A nanobody against a helical face of a Tox-REase-5 protein

The nanobody covers a helical surface of a Tox-REase-5 domain-containing protein from Burkholderiaceae, where aromatic rings and small nonpolar side chains lie among charged residues.

Target sequence: MNPEPRRYQARITGFEYGIVTNGQGRETSQGWNMEWAWLGTDFDGFQPSQCLLQEAKGNYDQFIGADDKPKPFFVGFKRMADQIFDQGTTVRANPPARLTWYFQTPKTREYMISTLRAAGVPSVNQP

Starting nanobody: QVQLVESGGGLVQAGGSLRLSCAASGSLNDILLMGWYRQAPGKERELVAAILKLGFTKYADSVKGRFTISRDNAKNTVYLQMNSLKPEDTAVYYCNFRDLSGTDYDPIVYEYWGKGTPVTVSS

Predicted complex (target, then binder):
């Protein structure tokens, strides 16, 4: 995971993360974040007092073209759609668990909002 | 007021193919998802395939590579091409639409189901 999405995920969830730097002191994509596995499905975070499972997405705006369509060969939105559906299904089958998707940027959320709503998954912009 | 009408079910031998169709009538606003579920006797209803407004598809593991979902937005119709059918595919197949209505500030998603179309795959 790239450094900025890794930091955003940690900020939203409060989970630990690791940094790997190159020889110039810059963070690399080899860093890591803690995840929460629940009922065979991974989530970025969990808030036990609220029974709230969390998924955090950083800035994907660069992969949305000027016509609001994804750039060719980018598969990240398909992967996101699969997560939304799988997580939504798991959470709906297990009340009182709840799920919220957190987006760093409005454009990424707006692109995925029809998928989130189709799966019954609430979402917010939270920089 | 909204009715979903399935067609294309029936009896087929193992290894055969069927094409299911489901068309919506009535006023729909913004169909976010069209899908197919199935229920065999004594079993829970399970997802078979879904296609989202943006074109992303989801398949049950048991049907991947054999079934193909597609949609025609102009006709408010979803299709399920079922190839290499197995006796385990025997079930009643239900179409499901999820339609967005309300406002941007108070969106409401309505879920509609068809009456089901039986599919029997004989060995």
């Amino acid at each position: 995971m790239n450094p900025e999405p890794r930091r955003y995920q940690a900020r939203i969830t409060g989970f630990e993360y690791g940094i790997v730097t190159n020889g110039q002191g810059r963070e690399t994509s080899q860093g890591w974040n803690m995840e929460w596995a629940w009922l065979g499905t991974d989530f970025d975070g969990f808030q036990p007092s609220q029974c709230l499972l969390q998924e955090a997405k950083g800035n994907y705006d660069q992969f949305i073209g000027a016509d609001d369509k994804p750039k060719p060969f980018f598969v990240g939105f398909k992967r996101m759609a699969d997560q939304i559906f799988d997580q939504g299904t798991t959470v709906r089958a297990n009340p009182p668990a709840r799920l919220t998707w957190y987006f760093q940027t409005p454009k990424t959320r707006e692109y995925m909002i029809s998928t989130l709503r189709a799966a019954g998954v609430p979402s917010v912009n939270q920089p | 007021q909204v009715q979903l009408v399935e067609s294309g079910g029936g009896l087929v031998q193992a290894g055969g193919s069927l094409r299911l169709s489901c068309a919506a009538s009535g006023s729909l606003n913004d169909i976010l998802l069209m899908g197919w579920y199935r229920q065999a006797p004594g079993k829970e209803r399970e997802l078979v395939a879904a296609i989202l407004k943006l074109g992303f598809t989801k398949y049950a593991d048991s049907v991947k590579g054999r079934f193909t979902i597609s949609r025609d937005n102009a006709k408010n119709t979803v299709y399920l091409q079922m190839n290499s059918l197995k006796p385990e595919d025997t079930a009643v197949y239900y179409c499901n639409f999820r339609d967005l209505s309300g406002t941007d500030y108070d969106p409401i998603v309505y879920e509609y189901w068809g009456k089901g179309t039986p599919v029997t795959v004989s060995s």

Residues are numbered sequentially along each chain, not by an antibody scheme. At the start, the binder's CDR2 loop meets target Phe77, Lys78, Ala81, Phe85, Asp86, Tyr111 and Thr115, while CDR1 and CDR3 gather around target Arg117 and Ala118. All structures and binding outcomes here are computed, not measured. Each trial mutates the binder, starting from the best design so far.

1. Phe56 to Val in CDR2, with Leu100 to His in CDR3, is predicted to bind far worse. Phe56 rests against target Phe77, Lys78 and Ala81, whereas Leu100 only grazes target Arg117. The variant cannot be placed reliably, so its contacts are unknown. Losing the ring is a plausible cause, though this trial does not separate the mutations.

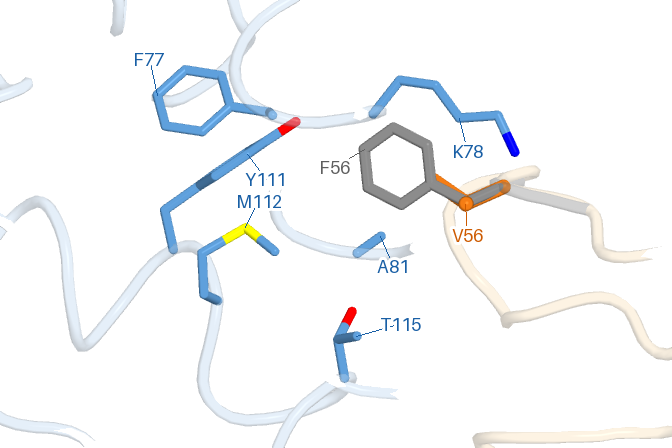
Binder Phe56 to Val on the earlier pose, with the old side chain gray, the new one orange, and target residues including Phe77, Lys78 and Ala81 blue. Dashes in these pictures mark polar contacts in a single prediction; the text follows the consensus of the predictions, so the two can differ.

2. With Leu32 to Trp in CDR1 and Leu54 to Trp in CDR2, predicted binding is far worse. Leu32 sits against target Ser114, Arg117 and Ala118, and Leu54 against target Tyr111. No dependable complex emerges, perhaps because one or both sites lack room for an indole.

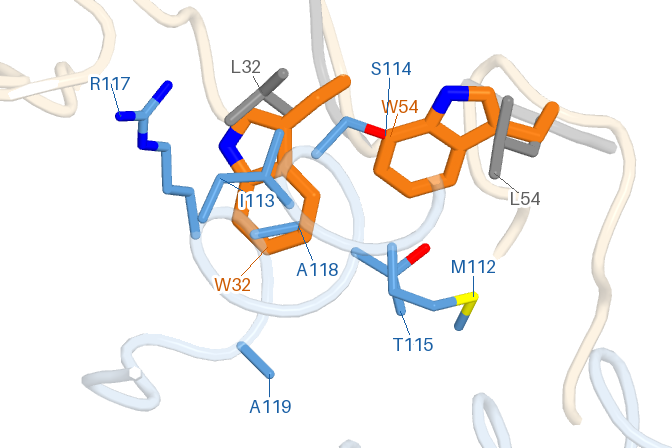
Binder Leu32 to Trp and Leu54 to Trp on the earlier pose, near target Ser114, Thr115, Arg117 and Ala118.

3. Phe56 to Ile, alone, is predicted to bind far worse. The binder's placement becomes uncertain, and this time position 56 is responsible. Hydrophobicity is apparently not enough: the target patch around Phe77 seems to suit a flat phenyl ring over a branched chain. The starting design stays.

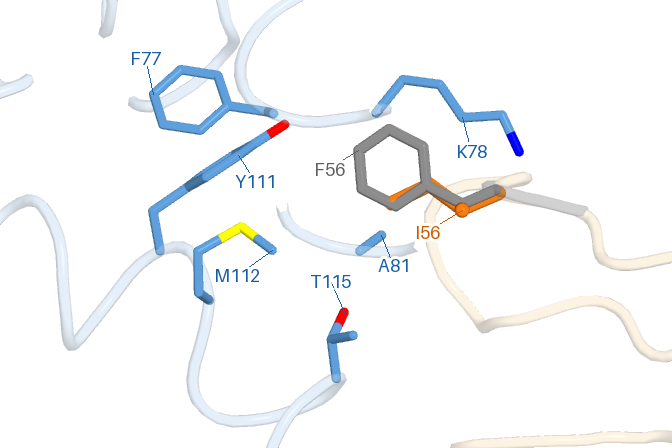
Binder Phe56 to Ile, overlaid on the earlier pose beside target Phe77, Lys78 and Ala81.

4. Pro107 to Tyr in CDR3 is predicted to bind better and is carried forward. Both residues lie against target Arg117, but tyrosine offers an aromatic face, a good partner for arginine. Elsewhere, binder Lys53 gains contact with target Ser114, and binder Asp104 forms a salt bridge with Arg117, so part of the benefit may come from the loops settling differently.

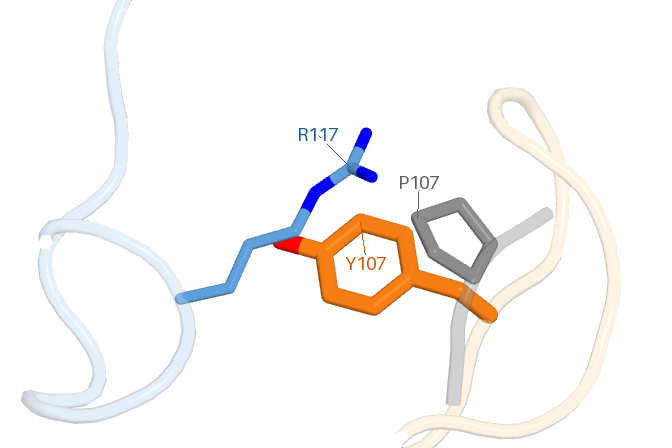
Binder Pro107 to Tyr beside target Arg117.

5. Leu54 to Met, with Asp104 to Asn in CDR3, is predicted to bind worse. Methionine keeps the contact with target Tyr111, and binder Phe56 now reaches target Met112, but neutral Asn104 gives up the salt bridge and only brushes target Arg117. That loss may matter, though methionine could also contribute. Neither mutation is kept.

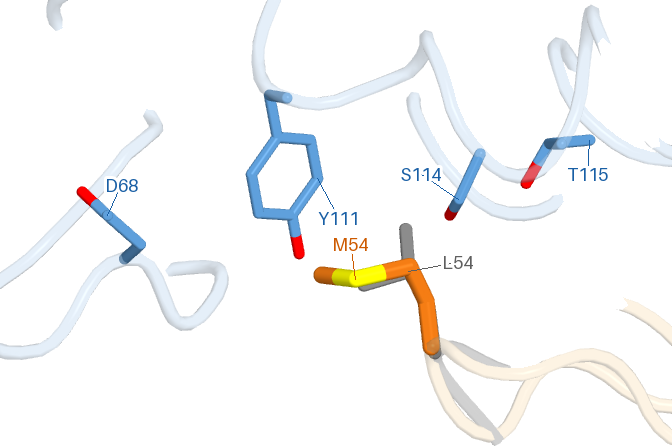
Binder Leu54 to Met near target Tyr111, Ser114 and Thr115.

6. Leu100 to Asp leaves predicted binding about the same and is not adopted. A salt bridge replaces leucine's packing against target Arg117, while binder Leu52 loses touch with target Thr115. The new attraction may just offset the lost packing and the cost of drawing water away from the charges.

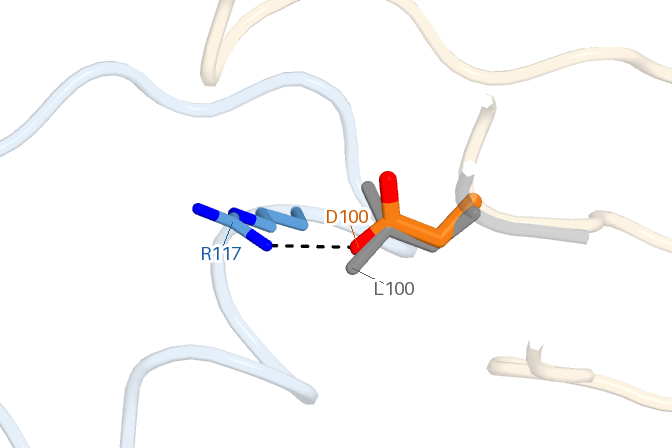
Binder Leu100 to Asp beside target Arg117.

7. Gly55 to Asp and Lys58 to Arg, both in CDR2, are together predicted to bind better, and both are kept. Lys58 lies on target Phe85 and pairs with target Asp86; arginine's broader charged group preserves these contacts and also reaches target Asp82. Asp55 makes no lasting target contact. Binder Arg98 is no longer near the like charge of target Arg92, and binder Leu52 leaves target Thr115. The added salt bridge is an attractive explanation, but neither mutation is tested alone.

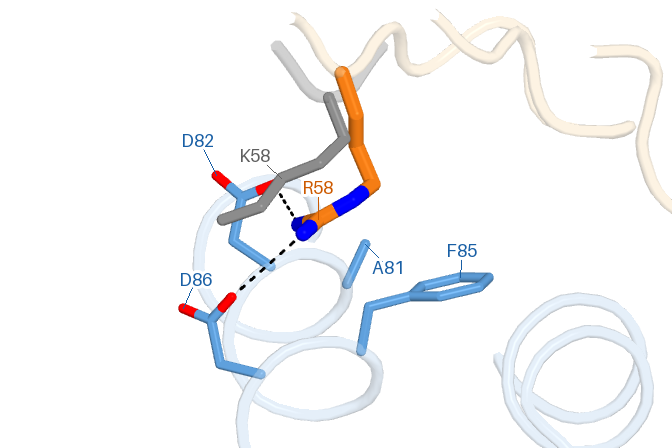
Binder Lys58 to Arg with target Asp82, Phe85 and Asp86.

8. Lys53 to Ser in CDR2, with Phe56 to Trp, is predicted to bind far worse. Serine hydrogen-bonds to target Ser114, where lysine packed. Tryptophan retains target Phe77, Lys78 and Ala81 and adds Tyr111 and Met112. These contacts do not explain the decline, and they caution against judging a design by how much it touches.

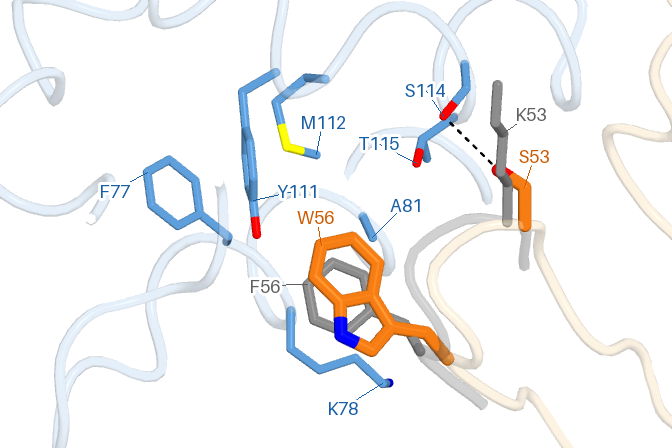
Binder Lys53 to Ser and Phe56 to Trp among target Phe77, Lys78, Tyr111, Met112 and Ser114.

9. Leu100 to Asp, now in the design carrying Asp55 and Arg58, is predicted to bind about equally well. Packing against target Arg117 again gives way to a salt bridge, suggesting that either interaction serves here. Leucine stays.

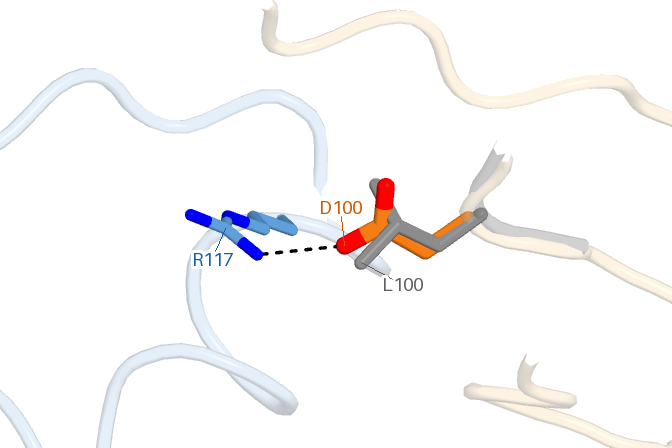
Binder Leu100 to Asp next to target Arg117.

10. Pairing Leu54 to Phe with Arg98 to His in CDR3 makes predicted binding far worse. Beforehand, Leu54 touches target Tyr111 and Arg98 hydrogen-bonds to the backbone of target Ala118; afterwards, there is no trustworthy arrangement to inspect. Histidine may be too short for that bond, or phenylalanine too bulky for its site.

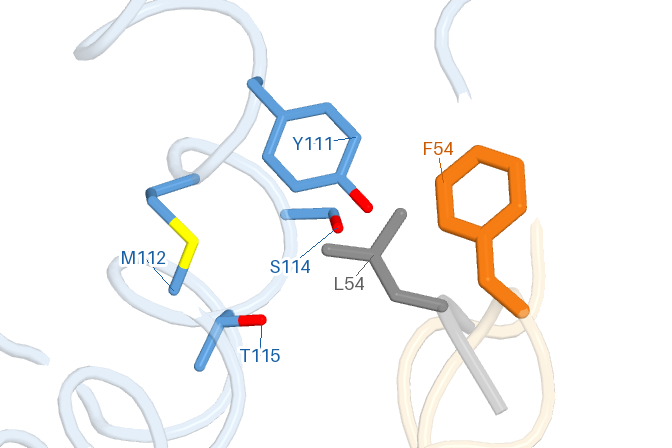
Binder Leu54 to Phe on the earlier pose, near target Tyr111, Met112 and Thr115.

11. Leu32 to Glu with Arg58 to Glu is predicted to bind far worse. The modelled complex is unreliable, but the old contacts suggest reasons. Glu58 would face the like charges of target Asp82 and Asp86, and Glu32 would put a charge where leucine nestles against target Ser114, Arg117 and Ala118.

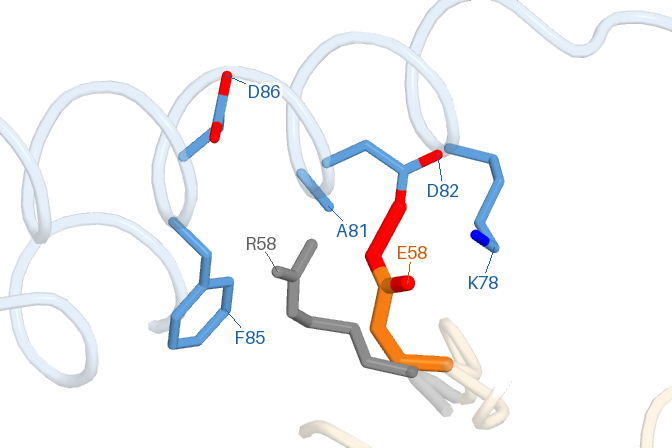
Binder Arg58 to Glu with target Asp82, Phe85 and Asp86.

12. Arg98 to Val, by itself, is predicted to bind far worse. Valine's side chain cannot donate a hydrogen bond to the backbone of target Ala118, and the variant finds no convincing position. Arginine's long reach and polar tip probably help anchor CDR3.

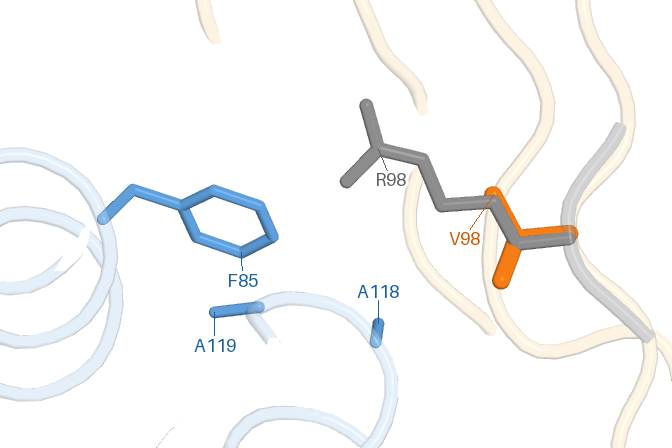
Binder Arg98 to Val, overlaid on the earlier pose near target Phe85, Ala118 and Ala119.

13. After Asp104 to Asn and Tyr107 to His, predicted binding is essentially unchanged, and neither is retained. Histidine, like tyrosine, sets a ring against target Arg117. Asp104 by now makes a backbone hydrogen bond to Arg117 rather than a salt bridge, and Asn104 has no persistent contact. There may therefore be less to lose than in trial 5.

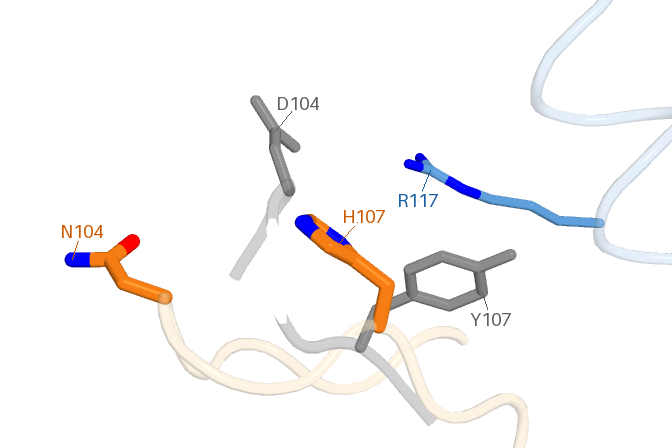
Binder Asp104 to Asn and Tyr107 to His around target Arg117.

14. Leu33 to Tyr in CDR1, with Leu54 to Ile, is predicted to bind better, and the pair is carried forward. Tyrosine meets the same target residues as leucine, Phe85 and Ala118, with a broader surface. Isoleucine keeps target Tyr111 and adds Met112, while binder Phe56 loses contact with target Ala81. A closer fit at either mutated site could account for the gain.

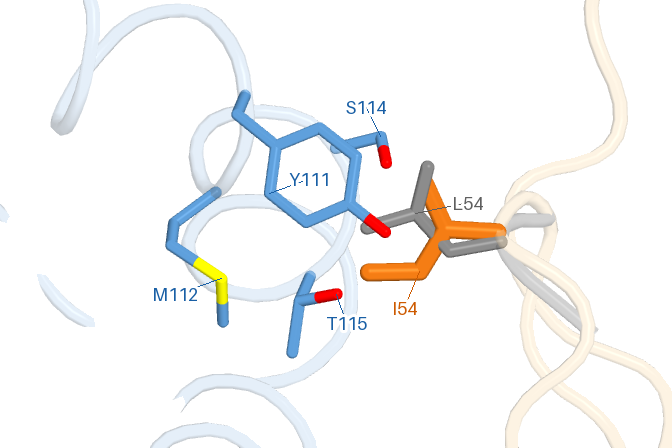
Binder Leu54 to Ile beside target Tyr111 and Met112.

15. Leu52 to Ile in CDR2, with Arg98 to Tyr, is predicted to bind far worse. In the best design so far, Leu52 leans on target Phe85, and Arg98 bonds to the backbone of target Ala118 despite again lying near target Arg92. The variant's contacts cannot be read reliably. Given trial 12, losing arginine may be enough, leaving the effect of Ile52 unknown.

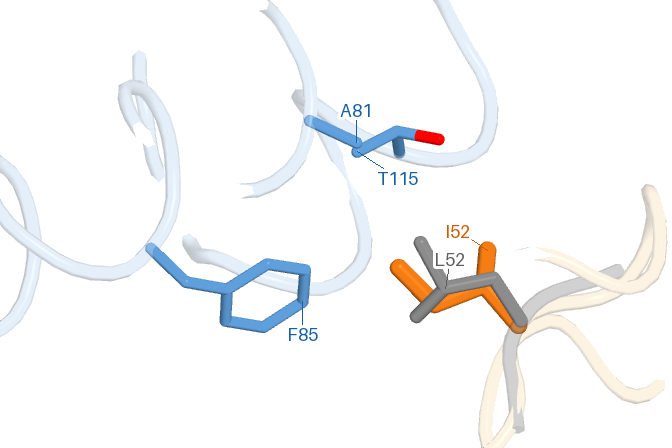
Binder Leu52 to Ile on the earlier pose, near target Ala81, Phe85 and Thr115.

The best design overall comes from trial 14 and is predicted to bind far better than the start, with a confidently modelled interface. It carries Leu33 to Tyr, Leu54 to Ile, Gly55 to Asp, Lys58 to Arg and Pro107 to Tyr.

Final nanobody: QVQLVESGGGLVQAGGSLRLSCAASGSLNDILYMGWYRQAPGKERELVAAILKIDFTRYADSVKGRFTISRDNAKNTVYLQMNSLKPEDTAVYYCNFRDLSGTDYDYIVYEYWGKGTPVTVSS

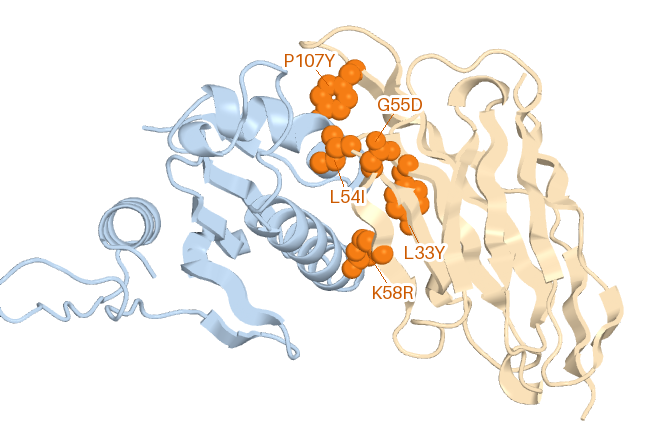
The whole final complex, with the target pale blue, the binder pale orange and side chains that differ from the start as orange spheres.

For this target, the predictions most clearly favor keeping binder Phe56 against target Phe77 and Lys78, and binder Arg98 reaching the backbone of target Ala118. They also favor an aromatic ring at binder position 107 on target Arg117, supported by binder Val109 and either Leu or Asp at 100. On the weaker evidence of paired mutations, they favor binder Arg58 facing target Asp82 and Asp86, binder Tyr33 on target Phe85, and medium-sized aliphatic side chains at binder positions 32 and 54, against target Ala118 and Tyr111 respectively. They argue against branched replacements for Phe56 or removing Arg98 and, less certainly, against tryptophan at 32 or 56, aromatic rings at 54, and negative charge at 32 or 58.